Q: The target is a Knr4/Smi1-like domain-containing protein from Ornithinimicrobium. Its site mixes acidic side chains and glycine-rich backbone with leucines, a valine and a tryptophan. How can a binder cover the greasy parts while satisfying the polar groups beside them?

A: We can approach that by comparing side-chain swaps. All structures and binding outcomes here are computed predictions, and none has been measured.

Q: The target sequence is: MAQALGRIEAAHARLRRDTLLRALRPGLGALELDRSLRDAGLPDDALVRSLFGWHDGVDTDGAVLGDLWLFPGFYPLSLQDALLHAAAFRSHPRRGADWLPVFADGGGDFYVVDLGDGREGAVRRLRNDEWDQPVEFADLADMVRTVATAFDDGVYHVDDEGWLEMDDAAFARLARQLNPGMRHWAEP

The starting 66-residue minibinder is: MKRIKQIQYRVDEKDLDELLGELLEEFEVEEILEVIKENYPEPVIYNVYIRTKKGEEKAFQIIAKK

Predicted structure:
């Protein structure tokens, strides 16, 4: 996972995504990370620790959110904000009590790590206006590898207006190739 | 989906009205097009869609704590 996070960061440098790179918060130390998860009553997960140890999301205050996307449509949450949203999920009938959001669009859509018993840290896509929260990746390592490869293969790109975009069909093919066990990406 | 520049702000709930007033002035807002409160009661999130006097459309996302 660490190598793939490094590839993502290098891709943003190559694409001149300087606003994102400057906004990336320092990674959390192990003591602070352990305390925060324990205080929130959330299970341990090595890949969650690796993500927030790399960077504690982005500083979003006063920023245009599109400039802070780590991948098309989504910025990385700080752990503080992730826990704030996770607490809100507990009162929502269509959200799981052990879902930790890690990426957000700012409009109520998320990628969450399902930390529930027997779920093995599966990554779900939450869409604000939908009942279905499909598992898109087996874990964060698989997701981050797929995102890093999408940058390397040019599936993600910066358009003429400066937005980070993707070729949707190409991404679906790449995700299927890299995640052959995931039903979500299988041929319809 | 319409591409609109969305700017995120954080505020204590007691200061929300002051922040909104400052944003309306700073961005020379001509019209408030829509205000959408998110379904999550904590934090309270407001998406405020505006048109500026220059005709630009923008969105403020205001995350209000406590």

The first swap is R10Y, in the binder's first strand. The starting design has no reliable placement on the target, so R10 has no contacts to assign. Briefly, R10Y and binding?

A: It is predicted to improve it, and this design becomes the reference, the best so far, on which new swaps are made. Y10 hydrogen-bonds through backbone to target D61, and both rests against and hydrogen-bonds to target D81. Tyrosine may suit this spot by offering a broad ring together with a hydroxyl for the acid.

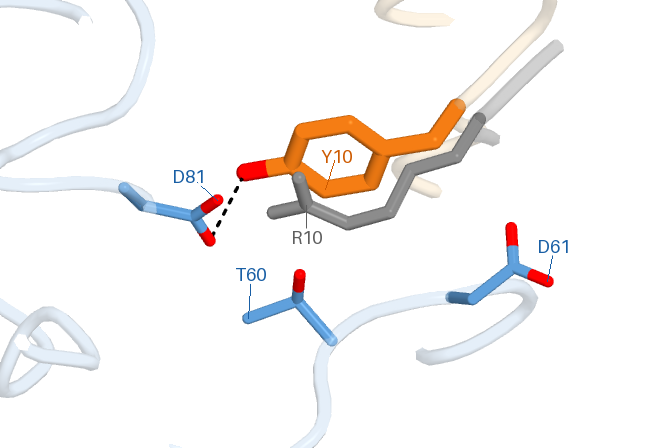
R10Y beside target T60, D61 and D81, with the old side chain gray, the new one orange and target residues blue. Each close-up shows one of several predicted models, with close polar atoms joined by dashes; the description keeps to bonds found in a majority of the models.

Q: In the same strand, I7 lies against target G62, A63 and V64. Is I7K favourable or unfavourable for binding?

A: Strongly unfavourable in the prediction, so I7 stays. No dependable bound arrangement emerges. Lysine's charge is probably hard to accommodate against these small, uncharged residues.

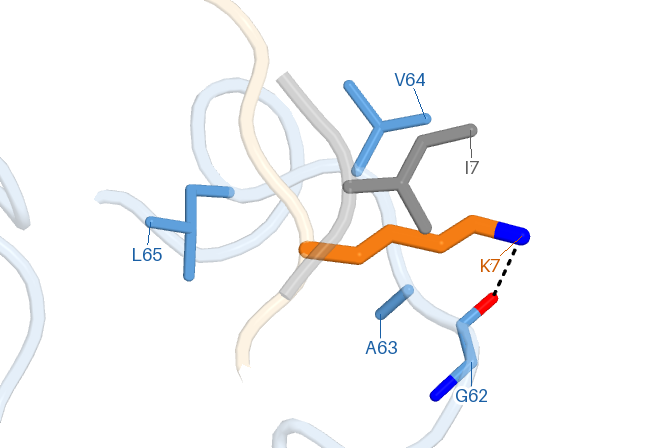
I7K with target G62, A63, V64 and L65.

Q: Take Y40M, T52N and K65Y together. Binder loop residue Y40 contacts target H92 and R95, hydrogen-bonding to the latter. T52, in the third strand, has no lasting contact, and K65, in the fourth, grazes target L84. Does this design bind more tightly than the reference?

A: No, predicted binding is much weaker, and the reference stands. The binder has no trustworthy placement, and this design alone cannot show which swap is responsible.

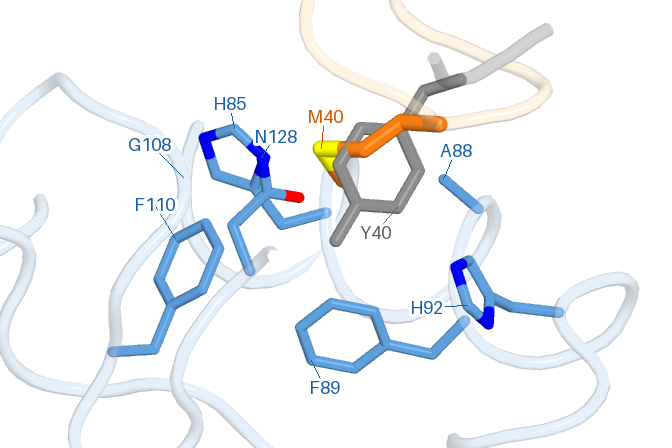
Y40M with target H85, A88, F89, H92, G108, F110 and N128.

Q: With Y40M alone, replacing that tyrosine against target H92 and R95, does the binder become less sticky?

A: Yes, it is modelled as less sticky, so Y40 stays. M40 only brushes target A88. Losing the ring's contacts and the hydrogen bond plausibly explains the cost in this reference.

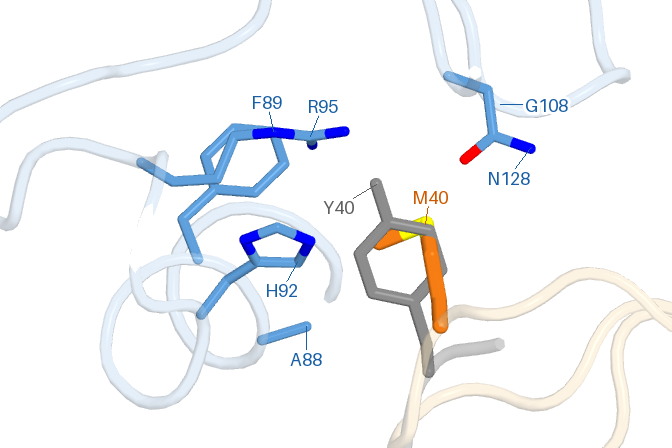
Y40M with target A88, F89, H92, R95, G108 and N128.

Q: First-strand Q8 hydrogen-bonds to target T60 and Y75, lies against T60 and L65, and pairs its backbone with target G62 and A63. After Q8I, how well does the binder bind?

A: Probably far less well, by the prediction, and the swap is dropped. The complex no longer settles convincingly. Isoleucine keeps the backbone groups but cannot make side-chain hydrogen bonds, which suggests that glutamine's amide matters.

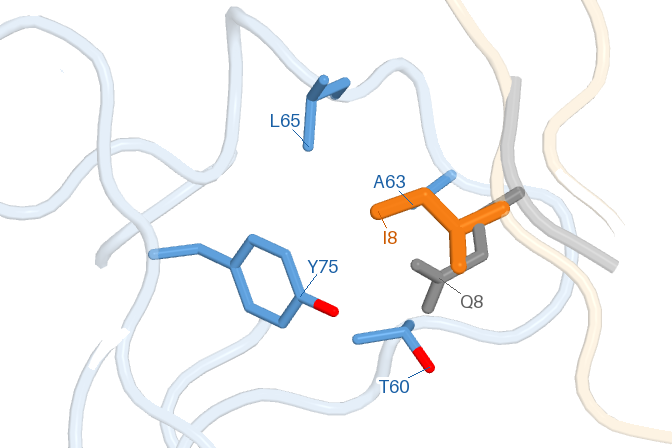
Q8I with target T60, A63, L65 and Y75.

Q: I4, in the loop before that strand, makes glancing contact with target W163. Does I4V impair binding?

A: Yes, computed binding is impaired, so I4 remains. The binder's position becomes uncertain, which so faint an original contact does not readily explain.

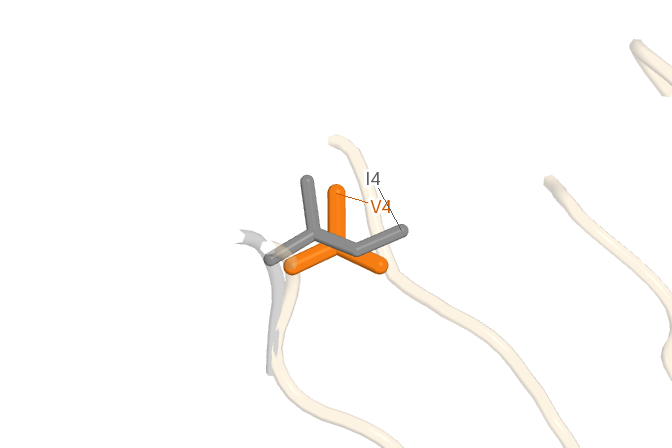
I4V, with no target residue near enough to draw.

Q: Back to binder I7, against target G62, A63 and V64. Briefly, I7L and binding?

A: It is expected to impair it, and the reference is unchanged. L7 still meets target A63 and V64 but not G62. Leucine is just as large and similarly greasy, so shape seems to count too, perhaps because isoleucine's branching next to the backbone suits a strand.

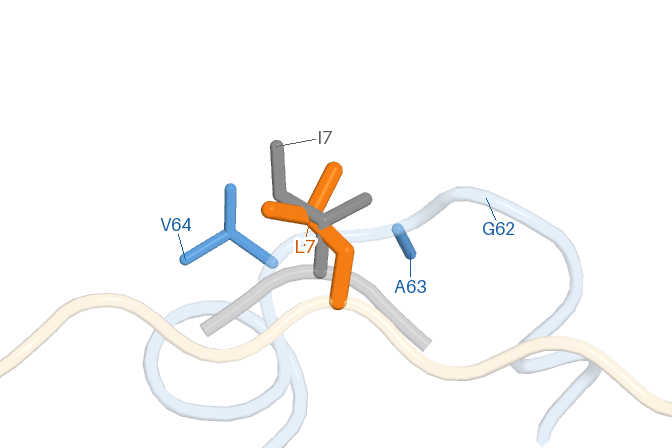
I7L with target G62, A63 and V64.

Q: Binder loop residue K5 rests against target V64 and W163. Is K5L favourable or unfavourable?

A: Very unfavourable for predicted binding, so K5 is kept. No reliable complex results. Lysine's long, flexible chain may lie along these nonpolar groups with its charge in water, an arrangement that shorter, branched leucine cannot copy.

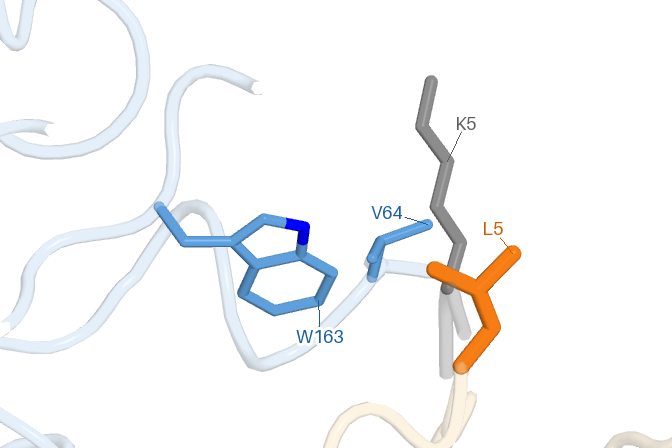
K5L with target V64 and W163.

Q: In the binder's fourth strand, Q61 touches target G106 and hydrogen-bonds to its backbone. Does the Q61N design bind more tightly than the reference?

A: Yes, much more tightly in the model, and it becomes the reference. N61 keeps both interactions with target G106 and also meets target L65. Elsewhere, binder K65 settles against target L84, while binder Q6 and I7 lose their packing against target L65 and V64, respectively. The shorter amide may let the surfaces fit more closely while preserving the hydrogen bond.

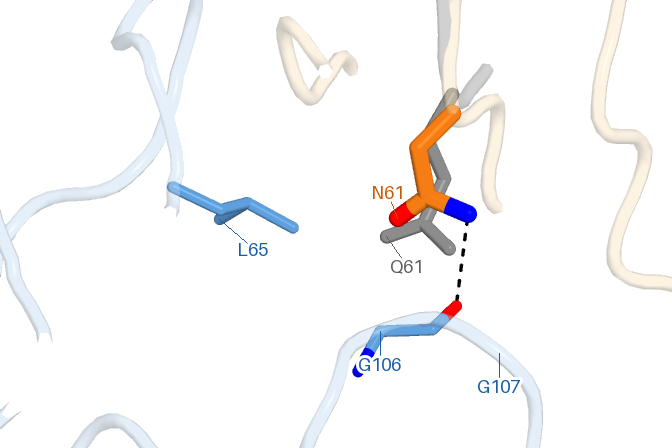
Q61N with target L65, G106 and G107.

Q: Now E38Q, Y40M and P43S. In this reference, second-strand E38 contacts target G107 and hydrogen-bonds to N128, Y40 only skims target G108, F110 and N128, and third-strand P43 sits against target L84 and H85. Does the binder become less sticky?

A: No, it is predicted to become stickier, and all three swaps enter the reference. The binder shifts: M40 lies against target L84 and A88, while Q38 just reaches target A88 and S43 grazes target L84. Binder Q6 regains its packing against target L65 and hydrogen-bonds to the backbone of target D105, and Y10 gains a hydrogen bond to target T60. Binder N61 and K65 lose their packing against target G106 and L84, respectively.

No single swap can take the credit. Y40M alone hurts in the earlier reference, so its value apparently depends on its surroundings, and here the tyrosine has less to lose.

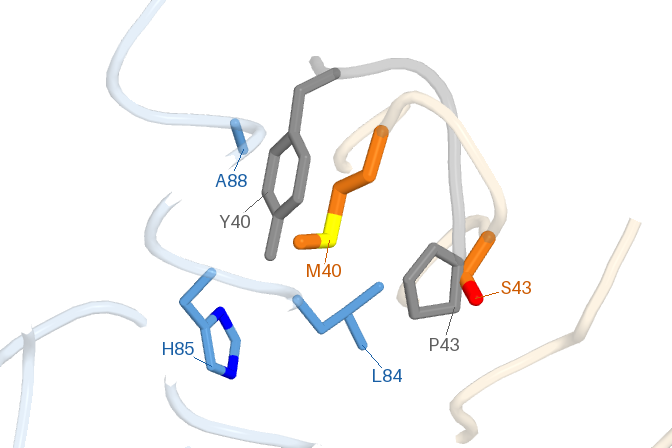
Y40M and P43S with target L84, H85 and A88, the old binder superimposed on the new pose.

Q: Consider R3V, Q6V and Y10K. Binder loop residue R3 contacts target W163 and E165, forming a salt bridge with the latter. First-strand Q6 touches target L65, pairs backbones with it and bonds to target D105. Y10 lies against and hydrogen-bonds to target T60, D61 and D81. After these swaps, how well does it bind?

A: Probably far less well, according to the model, and none is kept. V3 retains only target W163, and V6 retains only target L65. K10 keeps the backbone bond to target D61 and forms a salt bridge with D81, but lacks the ring's packing and the bond to T60. Binder N61 regains packing against target G106, while binder N47 loses its hydrogen bond there. The new salt bridge seemingly cannot offset the combined losses, whose separate costs are unknown.

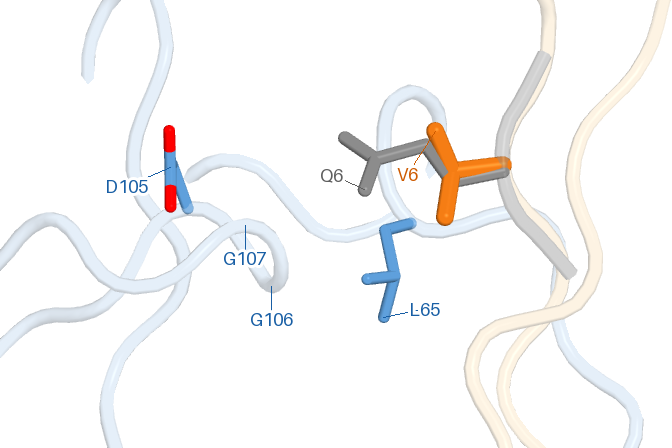
Q6V with target L65, D105, G106 and G107.

Q: N39, in the binder's second strand, has no persistent contact with the target. Does N39D impair binding?

A: No, predicted binding is left about intact, and the reference keeps N39. D39 has no regular partner either, so the added charge probably sits clear of the interface.

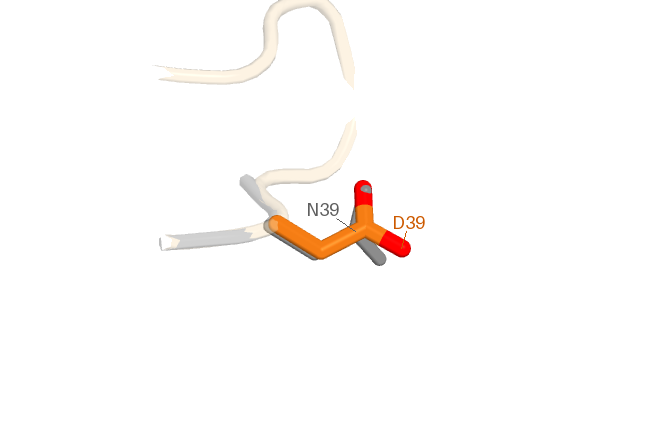
N39D, with no target residue close enough to show.

Q: Binder T52 likewise makes no lasting contact. Briefly, T52N alone and binding?

A: Essentially no computed effect, and it is not carried forward. N52 also leaves the target alone. That hints that it contributes little to the loss with Y40M and K65Y, though the reference differs.

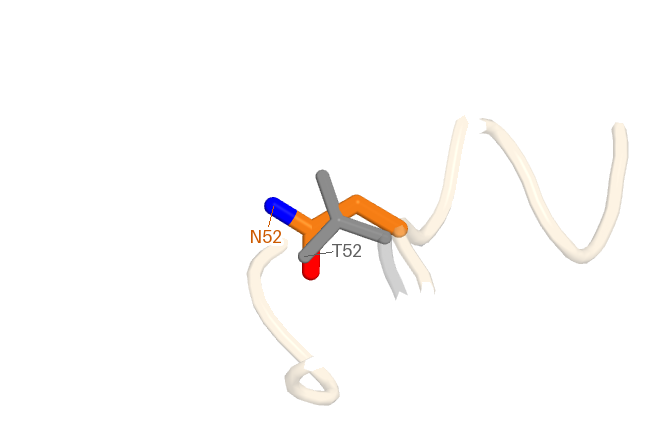
T52N, with no target residue within drawing distance.

Q: Binder Q6 touches target L65, pairs with its backbone and bonds to the backbone of target D105. Is Q6T favourable or unfavourable?

A: Neither; it looks neutral in the prediction, so Q6 stays. T6 preserves both interactions with target L65 but loses the D105 bond. That bond may be dispensable, or threonine's liking for strands may compensate.

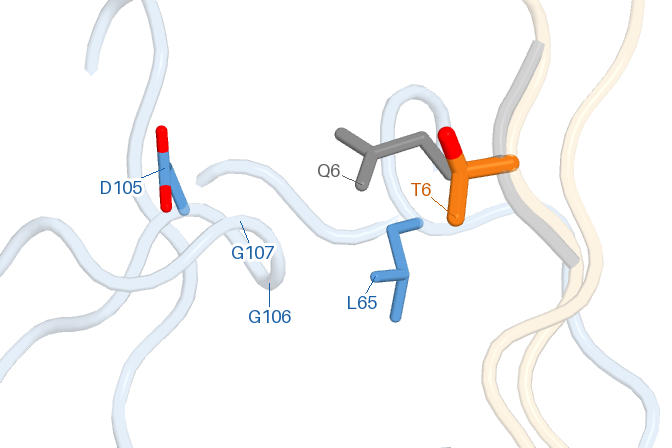
Q6T with target L65, D105, G106 and G107.

Q: Take R3K, I7V and Q8D. Binder R3 engages target W163 and E165, and I7 now contacts target V64. Q8 hydrogen-bonds to target T60, lies against T60 and L65, and pairs with the target backbone at G62 and A63. Does this design bind more tightly than the reference?

A: No, modelled binding is far weaker, and the swaps are discarded. There is no credible complex from which to read contacts. Aspartate might be too short, or unwelcome near target D61, but its effect cannot be separated from the other two.

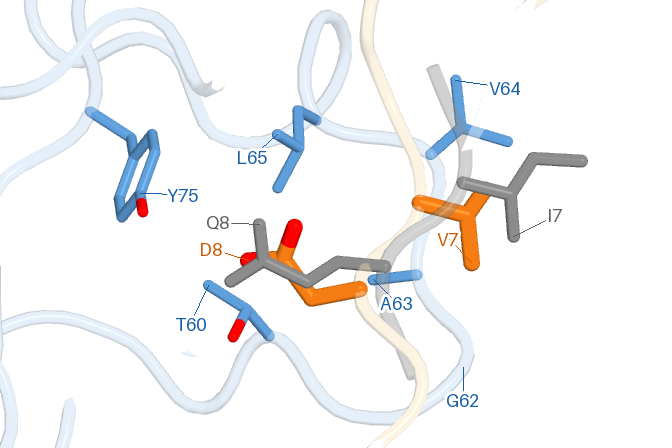
Q8D and I7V with target T60, G62, A63, V64, L65 and Y75, the variant superimposed on the earlier design's pose.

Q: Binder M40 rests against target L84 and A88. With M40E, does the binder become less sticky?

A: Yes, it is expected to be less sticky, so M40 remains. E40 meets target A88 but not L84, and binder Q6 loses its packing against target L65 and its bond to D105. A carboxylate probably suits this nonpolar helix patch less well than methionine does.

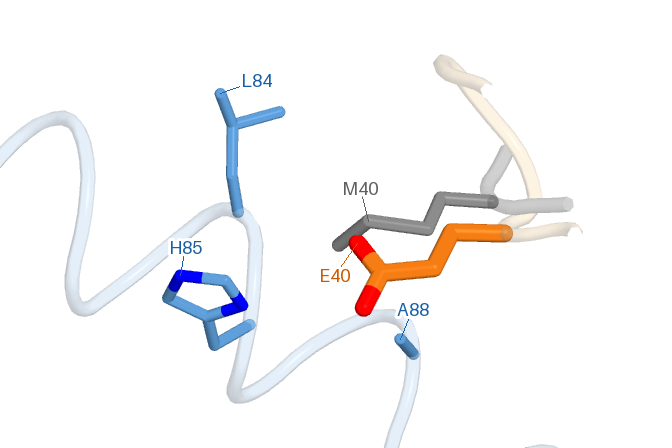
M40E with target L84, H85 and A88.

Q: I63, in the binder's fourth strand, lightly brushes target L84. After I63V, how well does the binder bind?

A: Probably less well, as computed, and I63 is retained. V63 brushes target L84 too, so the contacts do not explain the loss.

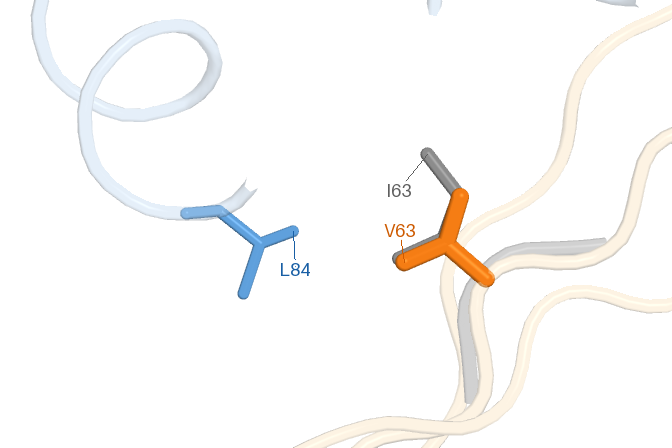
I63V with target L84.

Q: Which design is best overall?

A: The one carrying R10Y, E38Q, Y40M, P43S and Q61N. It is predicted to bind far better than the start, with a confidently modelled interface.

Its sequence is: MKRIKQIQYYVDEKDLDELLGELLEEFEVEEILEVIKQNMPESVIYNVYIRTKKGEEKAFNIIAKK

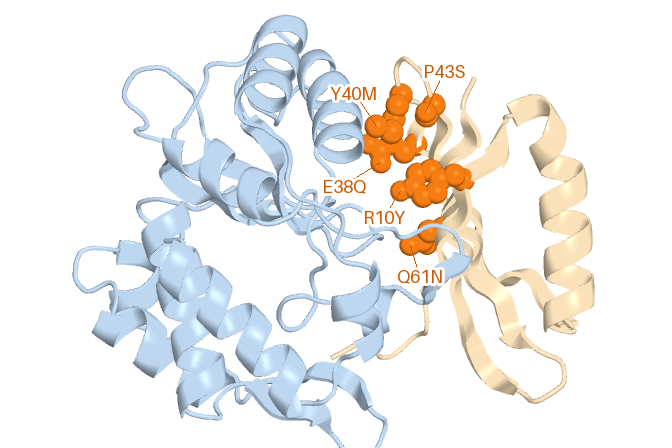
The whole final complex, with the target pale blue, the binder pale orange and side chains that differ from the start as orange spheres.

Q: What does this target want from a binder?

A: The predictions favour a strand that pairs its backbone with target G62, A63 and L65, through binder positions 6 and 8. Along it, they favour isoleucine at 7 against target V64, glutamine at 8 for target T60, and tyrosine at 10 for target T60, D61 and D81. Position 6 accepts glutamine or threonine.

Just before that strand, the long, basic R3 and K5 lie against target W163, with R3 also pairing with target E165. Elsewhere, the short amides of binder N47 and N61 bond to the backbone of target G106, with asparagine much preferred to glutamine at 61. Methionine at 40 covers target L84 and A88, though it is favoured only in the design that also carries Q38, S43 and N61.

The predictions argue against lysine or leucine at binder position 7, leucine at 5, isoleucine at 8, glutamate at 40, and trimming I4 or I63 to valine. Binder positions 39 and 52 tolerate the swaps tried. Overall, they favour nonpolar side chains of the right shape, with hydrogen-bonding groups kept beside the target's loops.